A nanobody against a bacterial YbjN domain-containing protein

Target, the YbjN domain-containing protein: MAREELKSDSVSNHIYQTVIDFFKAEEWPFLEEEDESILYMNFKGENGEWSCLAKVKEEENQFIFYSLYPEAVPEEKRQGIAEFITRANYGTILGNFELDFDDGEIRYKTSIDVEGDSLSFALIQQMVYANVMMMDEYLPGIMAVIESEVEVKEAILQIEG

Starting nanobody: EVQLVESGGGLVQPGRSLTLSCAASGFTIDDYIMGWYRQAPGKQRELVAAISGPVTYYADSVKGRFTISRDNAKNSIYLQMNSLRPEDTALYYCAAVSQDDSEKKYWGQGTQVTVSS

This is the structural model for those sequences.
Amino acid sequence: MAREELKSDSVSNHIYQTVIDFFKAEEWPFLEEEDESILYMNFKGENGEWSCLAKVKEEENQFIFYSLYPEAVPEEKRQGIAEFITRANYGTILGNFELDFDDGEIRYKTSIDVEGDSLSFALIQQMVYANVMMMDEYLPGIMAVIESEVEVKEAILQIEG
Amino acid sequence: EVQLVESGGGLVQPGRSLTLSCAASGFTIDDYIMGWYRQAPGKQRELVAAISGPVTYYADSVKGRFTISRDNAKNSIYLQMNSLRPEDTALYYCAAVSQDDSEKKYWGQGTQVTVSS
């Protein structure tokens, strides 16, 4: 074949390739959804196991990382979870918990816009590990609020002391 | 040798259901991230659903309609597809990546799902 393979410095996927290279270097296995620039991963913390998504919005120069709580919150528990994550988010420096009231999905989001700059391995590392550490730390409280009659304030005190 | 074999595809009317199966051989699915992809003509492969241990993921386009599951005794995963729409028409692939060796990634041959009246 006469035409050689081009180097992968394509502007259209520069951030996405950097993120892929990061997770390969970290030896995180992932499934790729290339059309949407998403990597699907699993993370096992000390308190549980959950899915993670790394998403790149190349034209917007954005990287987003999500930790996804494994189960939908039952409708009757969503108000309690809303209070729980509001309390957990207060004072949090990097990222935040989100609840979709319509389907009960909880996720922790960290994101960065690097317009005018570049996305480094160091930035990705901070966003990813702060994210999974927050989900791991608060996972028992989320479970307590969903699965028991624990007061939301009590669930927070058990984690934050 | 490693194989992933999909089955259960076919032609169905909108609003109906299908169940896809993916049987794995040459490895046990316990330590793998398993996924279903689909590819419509002229489009890239789309990750539809994934399962790793007890943890599941679904693309927004199928959330609430599709359910991924696994049966370790049969070394298989399944995709239950309800409320099918014409835009679900695609070749559906099973994929696996090892949690112990991220370079070990396997693909099935695919099974065709066509949703048309």

All the structures and changes in binding described here were predicted by computation, and none was measured.

The first trial made two swaps in the binder's CDR2, serine 52 to tryptophan and valine 55 to arginine. Ser52 had rested against the target's Asn42, and Val55 against its Glu49, Trp50 and Ser51. The variant's predicted affinity was far lower than that of the starting design, which remained the parent sequence. No reliable bound arrangement emerged. Crowding by the larger side chains was plausible, but neither could be blamed alone.

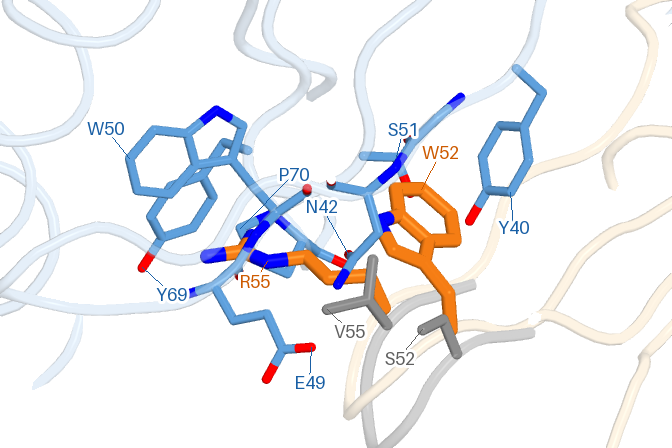
Serine 52 to tryptophan and valine 55 to arginine, laid onto the parent's pose, with old side chains gray, new ones orange and target residues, including Asn42 and Trp50, blue. Only one of the repeated predictions is pictured each time, with dashes for its possible hydrogen bonds; only those that persist from model to model count as bonds in the text.

The next trial changed valine 97 to lysine and serine 98 to aspartate in CDR3. Val97 had touched the target's Pro29 and Leu31, while Ser98 only grazed Pro29. Under these swaps, modelled affinity fell steeply, and they were discarded. The binder could not be placed with confidence, perhaps because charge had been brought against a nonpolar patch.

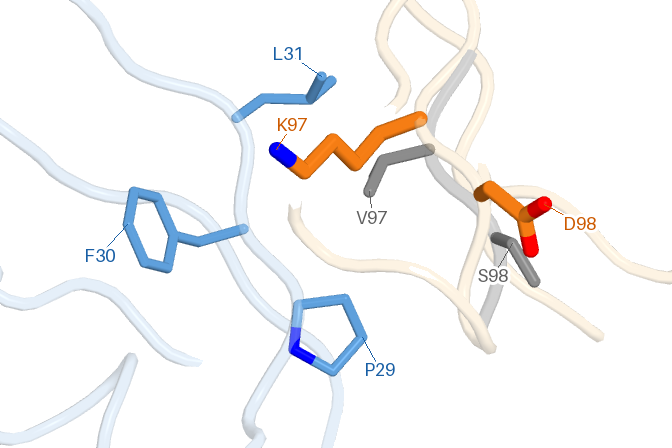
Valine 97 to lysine and serine 98 to aspartate, with target Pro29, Phe30 and Leu31.

Valine 55 to phenylalanine enlarged the CDR2 residue lying along the target's Glu49, Trp50 and Ser51. Adding it was expected to leave binding about the same, so the parent sequence stayed. The ring reached target Glu49 and Pro70. Elsewhere, binder Gln99 gained a hydrogen bond to target Asn42, while binder Lys63 lost its salt bridge to target Glu105. Such gains and losses may have cancelled.

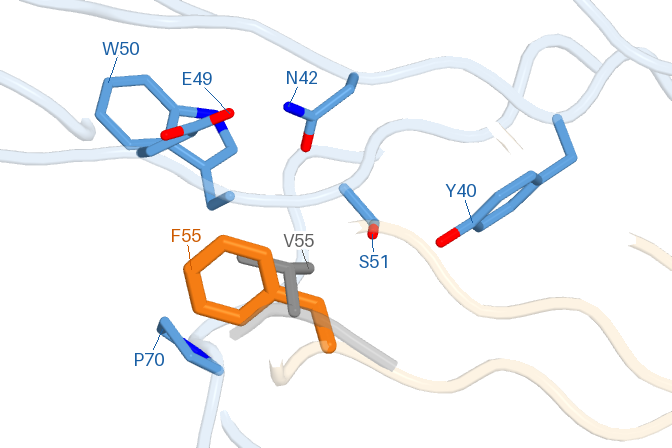
Valine 55 to phenylalanine, with target Glu49, Trp50, Ser51 and Pro70.

Serine 102 to arginine replaced a CDR3 residue that leaned on the target's Pro29. Compared with the parent sequence, this variant had lower computed affinity and was set aside. The arginine found no steady partner, suggesting that a long, flexible side chain had given up a useful close contact for nothing in return.

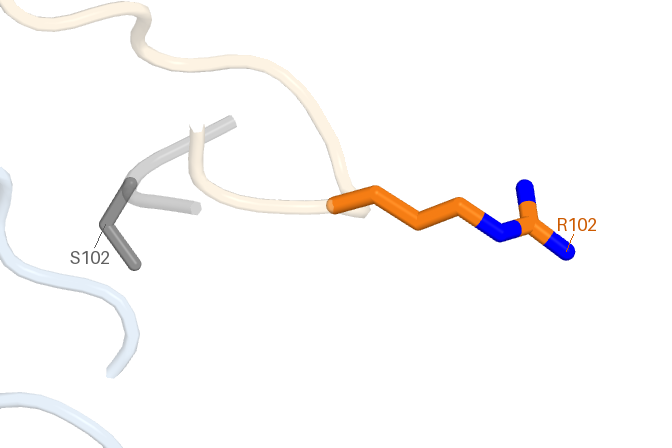
Serine 102 to arginine, with the old binder laid onto the new pose and no target residue near enough to draw.

Another trial paired serine 52 to tyrosine with tyrosine 57 to phenylalanine in CDR2. Ser52 had touched target Asn42, and Tyr57 target Tyr40 and Leu53. With this pair, predicted affinity moved sharply downward, and the parent sequence stood. Both new residues kept the old partners, but binder Leu47, Val55 and Lys63 lost contact with target Tyr40, Glu49 and Glu105, respectively. A ring at 52 may have shifted the binder, though the contacts did not fully explain so large a fall.

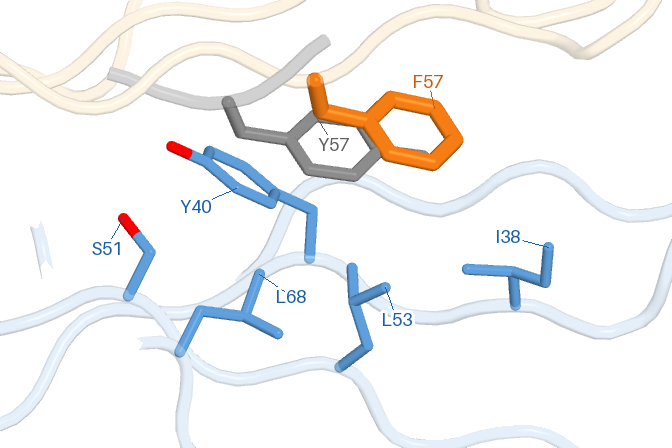
Tyrosine 57 to phenylalanine, with target Ile38, Tyr40 and Leu53.

Serine 52 to aspartate was then tried alone, again beside the target's Asn42. This swap was predicted to make little difference to binding and was not kept. Asp52 retained the contact and added a hydrogen bond to Asn42. Other contacts formed too, although binder Val97 slipped off target Pro29. A short polar side chain apparently fitted here, even with a charge.

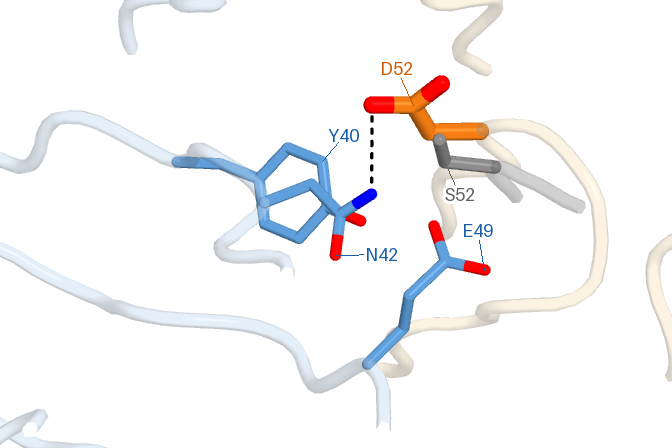
Serine 52 to aspartate, with target Tyr40, Asn42 and Glu49.

Valine 55 to glutamate in CDR2 came together with lysine 105 to tyrosine in CDR3. Val55 had lain along target Glu49, Trp50 and Ser51, and Lys105 had just brushed target Phe30. The variant's modelled affinity seemed about equal to that of the parent sequence, which was retained. Glu55 met target Trp50, Ser51 and Pro70 and hydrogen-bonded through its backbone to target Tyr40, while Tyr105 bonded to the backbone of Phe30. Losses elsewhere, including the binder's Lys63 salt bridge, may have offset these gains.

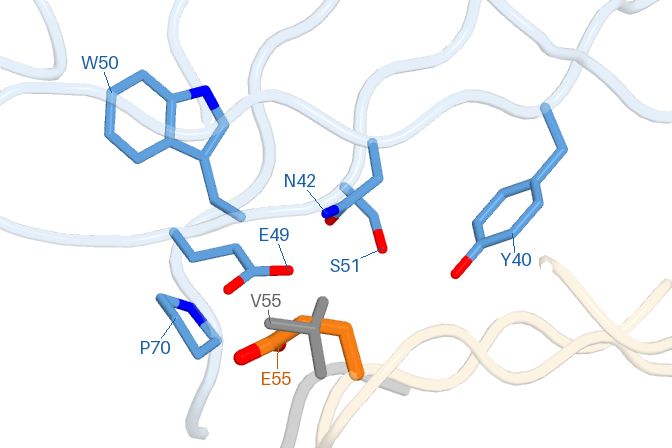
Valine 55 to glutamate, with target Tyr40, Trp50, Ser51 and Pro70.

Serine 52 to histidine and valine 97 to leucine altered both the CDR2 contact with target Asn42 and the CDR3 contact with target Pro29 and Leu31. Under these swaps, computed affinity dropped a long way, and neither was kept. No dependable complex was obtained. As in the tryptophan and tyrosine variants, a ring at 52 was a suspect, but leucine's different shape could also have mattered.

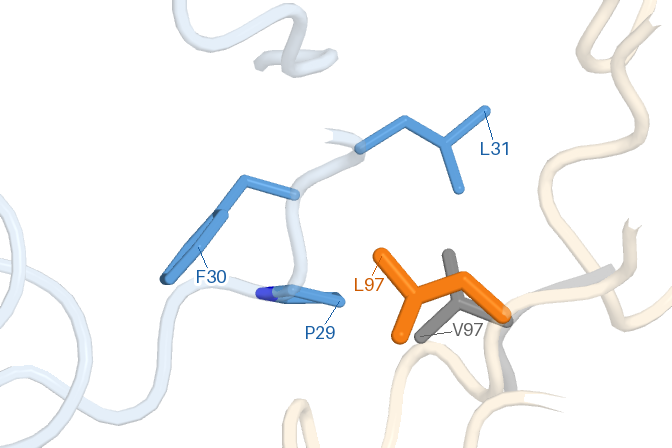
Valine 97 to leucine, with target Pro29, Phe30 and Leu31.

The following trial changed tyrosine 57 to glutamate and valine 97 to methionine. The CDR2 tyrosine had lain against target Tyr40 and Leu53, and the CDR3 valine against target Pro29 and Leu31. Adding the pair was expected to make binding much weaker, so the parent sequence stayed. The binder's position became uncertain, possibly because two largely nonpolar contacts had been disturbed at once.

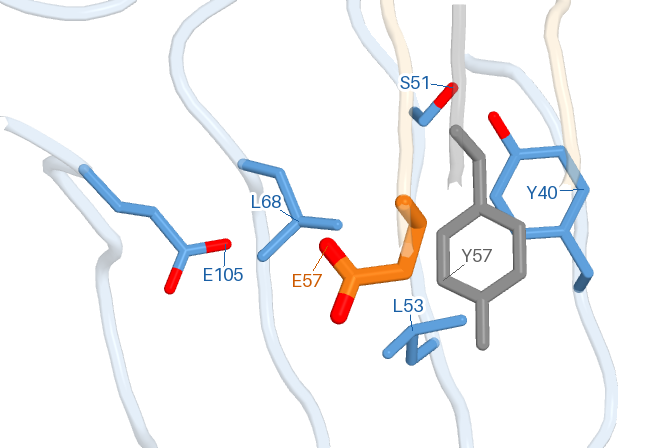
Tyrosine 57 to glutamate, with target Tyr40, Leu53 and Glu105.

Serine 52 to threonine and valine 97 to isoleucine each added one carbon, the first beside target Asn42 and the second over target Pro29 and Leu31. Predicted affinity was much the same as for the parent sequence, and the swaps were not carried forward. Thr52 kept its contact and hydrogen-bonded to target Tyr40, while Ile97 kept both partners and also reached target Phe30. Both sites seemed to tolerate modest growth that preserved their chemistry.

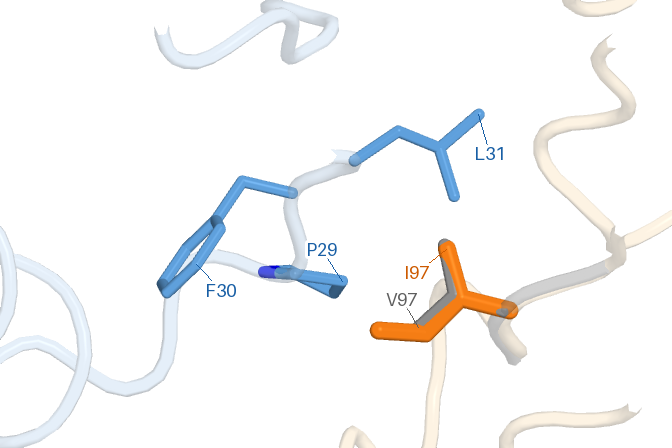
Valine 97 to isoleucine, with target Pro29, Phe30 and Leu31.

Glutamine 99 to leucine and serine 102 to proline were made together in CDR3. Gln99 had skimmed target Pro29 and Asn42, and Ser102 had rested on Pro29. Under this pair, modelled affinity moved upward, and the variant became the parent sequence. Pro102 spread across the target loop of Glu27, Trp28 and Pro29, whereas Leu99 only grazed Pro29, and the binder's Lys63 salt bridge was lost. Proline's compact ring may have fitted that loop while stiffening CDR3, but its share of the gain was not isolated.

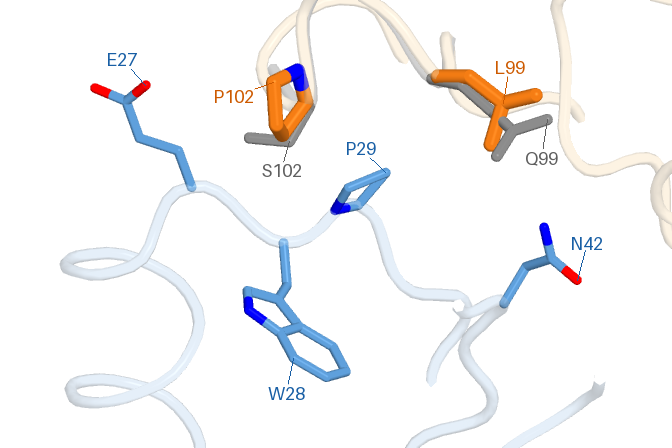
Glutamine 99 to leucine and serine 102 to proline, with target Glu27, Trp28, Pro29 and Asn42.

Valine 55 to serine replaced a CDR2 residue that now touched target Trp50, Ser51 and Pro70. Adding it was predicted to tighten binding, and it joined the parent sequence. Ser55 sat against target Ser51 and hydrogen-bonded to its backbone. Binder Ile33 also reached target Met41 and Asn42, and binder Pro54 reached Pro70. A small hydroxyl side chain probably let the loop settle against the polar backbone of the target strand.

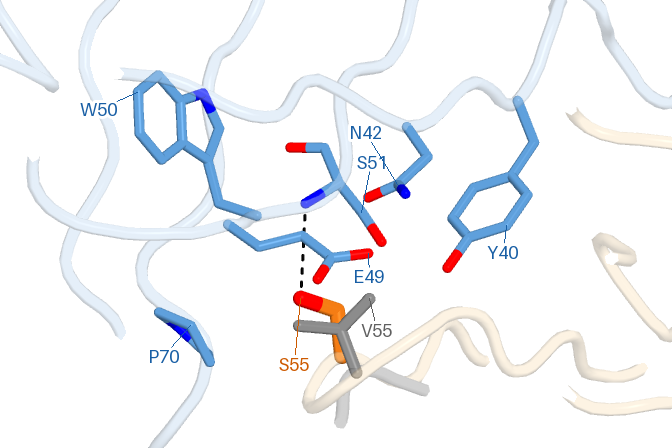
Valine 55 to serine, with target Trp50, Ser51 and Pro70.

The flanking CDR2 residues came next, with proline 54 to glycine and threonine 56 to asparagine. Pro54 had touched target Glu49 and Pro70, while Thr56 scarcely met target Tyr40. Computed affinity was higher than that of the parent sequence, and both swaps were carried forward. The new residues touched the target only lightly, and binder Ser55 lost its earlier hold on target Ser51. Binder Ser52, however, gained hydrogen bonds to target Tyr40 and Ser51, so the benefit probably came indirectly, from a reshaped loop.

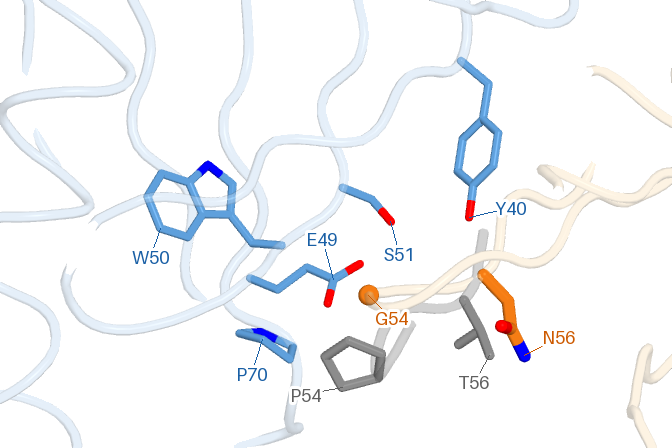
Proline 54 to glycine and threonine 56 to asparagine, with target Tyr40, Glu49 and Pro70.

Isoleucine 33 to leucine in CDR1 was paired with glycine 53 to aspartate in CDR2. Ile33 had nestled among target Pro29, Leu31, Tyr40 and Met41, and Gly53 had brushed target Asn42 and Glu49. With these swaps, predicted affinity fell sharply, and the parent sequence stood. Leu33 traded Tyr40 and Met41 for the target's Phe30 and Asn42, while Asp53 pressed against the likewise negative Glu49. Charge repulsion and altered packing could both have contributed.

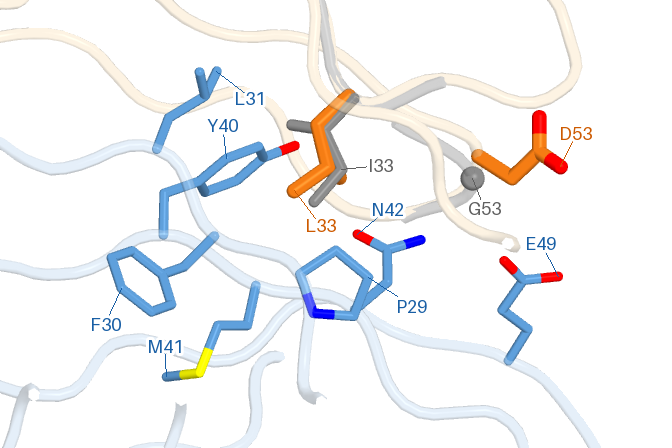
Isoleucine 33 to leucine and glycine 53 to aspartate, with target Pro29, Leu31, Tyr40, Asn42 and Glu49.

Valine 97 to methionine and proline 102 to tyrosine enlarged two CDR3 residues. Val97 had covered target Pro29, Phe30 and Leu31, and Pro102 target Glu27, Trp28 and Pro29. Adding them was expected to weaken binding greatly, and they were dropped. The binder docked differently, with Met97 on target Tyr40 and Leu53 and the backbone of Tyr102 hydrogen-bonded to target Arg107. The original fit around Pro29 probably could not accommodate one or both.

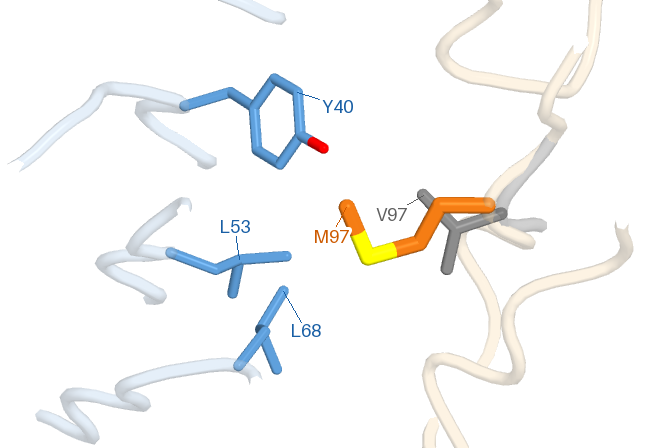
Valine 97 to methionine, with the old binder laid onto the new pose beside target Tyr40, Leu53 and Leu68.

Tyrosine 57 to aspartate in CDR2 accompanied leucine 99 to isoleucine in CDR3. In this parent sequence, Tyr57 lay against target Ile38 and Tyr40, and Leu99 against target Asn42. The variant's modelled affinity was far lower, and it was set aside. Asp57 touched target Tyr40 and Leu53 but sat near the negative charge of target Glu33, while Ile99 made only glancing contacts. Repulsion and loss of the aromatic surface were likely costs, though the swap at 99 may have added to them.

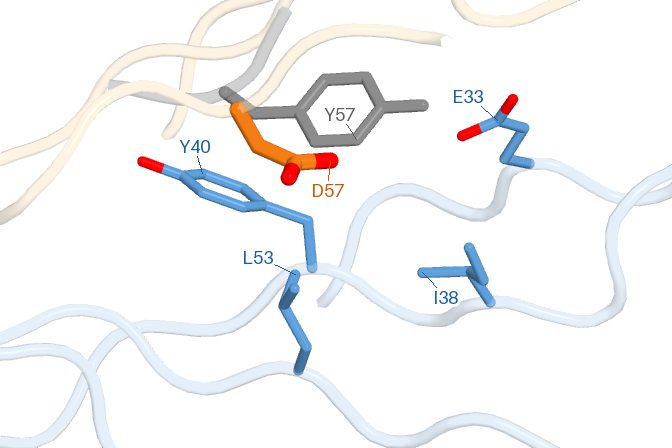
Tyrosine 57 to aspartate, with target Glu33, Ile38, Tyr40 and Leu53.

Glycine 35 to valine in CDR1 was combined with serine 55 to threonine in CDR2. Gly35 had lightly touched target Leu31. Ser55 had rested on target Leu68, hydrogen-bonding to the backbone of target Tyr69 and, through its own backbone, to target Tyr40 and Ser51. Under these swaps, computed affinity dropped steeply, and neither was kept. No trustworthy placement emerged, so crowding by the branched side chains remained a conjecture.

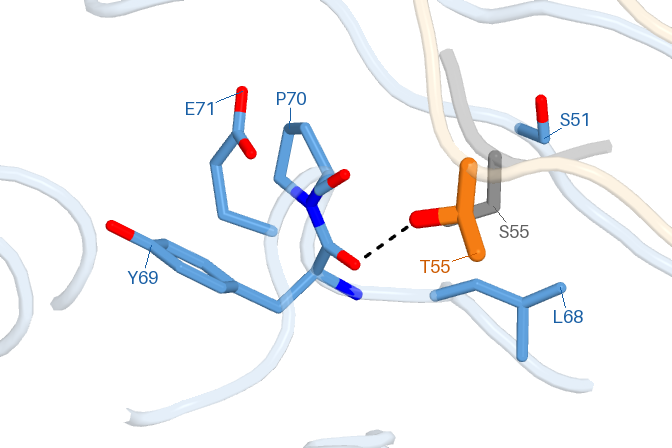
Serine 55 to threonine, with target Ser51, Leu68, Tyr69 and Pro70.

The best design overall differed from the start in carrying Gly54, Ser55, Asn56, Leu99 and Pro102. It was predicted to bind far better, and its interface was modelled with confidence.

Final nanobody: EVQLVESGGGLVQPGRSLTLSCAASGFTIDDYIMGWYRQAPGKQRELVAAISGGSNYYADSVKGRFTISRDNAKNSIYLQMNSLRPEDTALYYCAAVSLDDPEKKYWGQGTQVTVSS

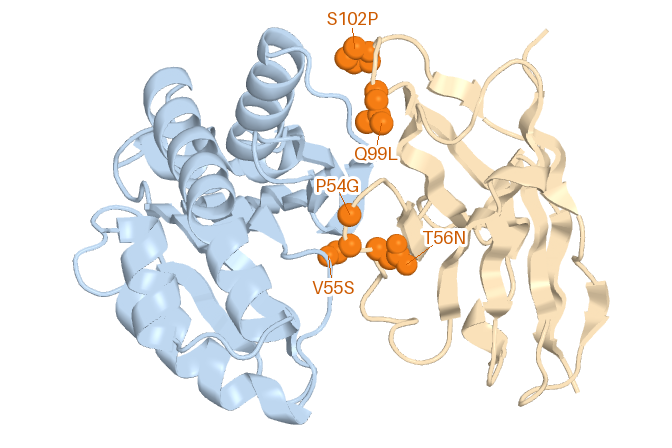
The whole final complex, with the target pale blue, the binder pale orange and side chains that differ from the start as orange spheres.

The predictions favored a binder that met the target's stretch from Glu27 to Leu31 with compact nonpolar side chains: isoleucine at 33, valine or isoleucine at 97, and proline at 102, which arrived together with leucine at 99. Framework residues Tyr37 and Leu47 continued the interface along target Glu32 and Glu33. Around the target's Tyr40, Asn42 and Ser51, the predictions favored small, hydrogen-bonding CDR2 residues, namely serine at 52 and 55 in a loop containing Gly54 and Asn56, with Ala50 and the aromatic Tyr57 lying against Tyr40.

They disfavored arginine at binder position 102, along with variants bearing a ring at 52, an acid at 53 or 57 near the target's glutamates, or lysine, leucine or methionine at 97. Apart from the arginine, these warnings came from paired swaps and were therefore less certain. Added bulk never clearly improved predicted binding, and an extra hydrogen bond was no guarantee. The favored designs combined small polar residues in CDR2 with a close nonpolar fit around the target's Pro29.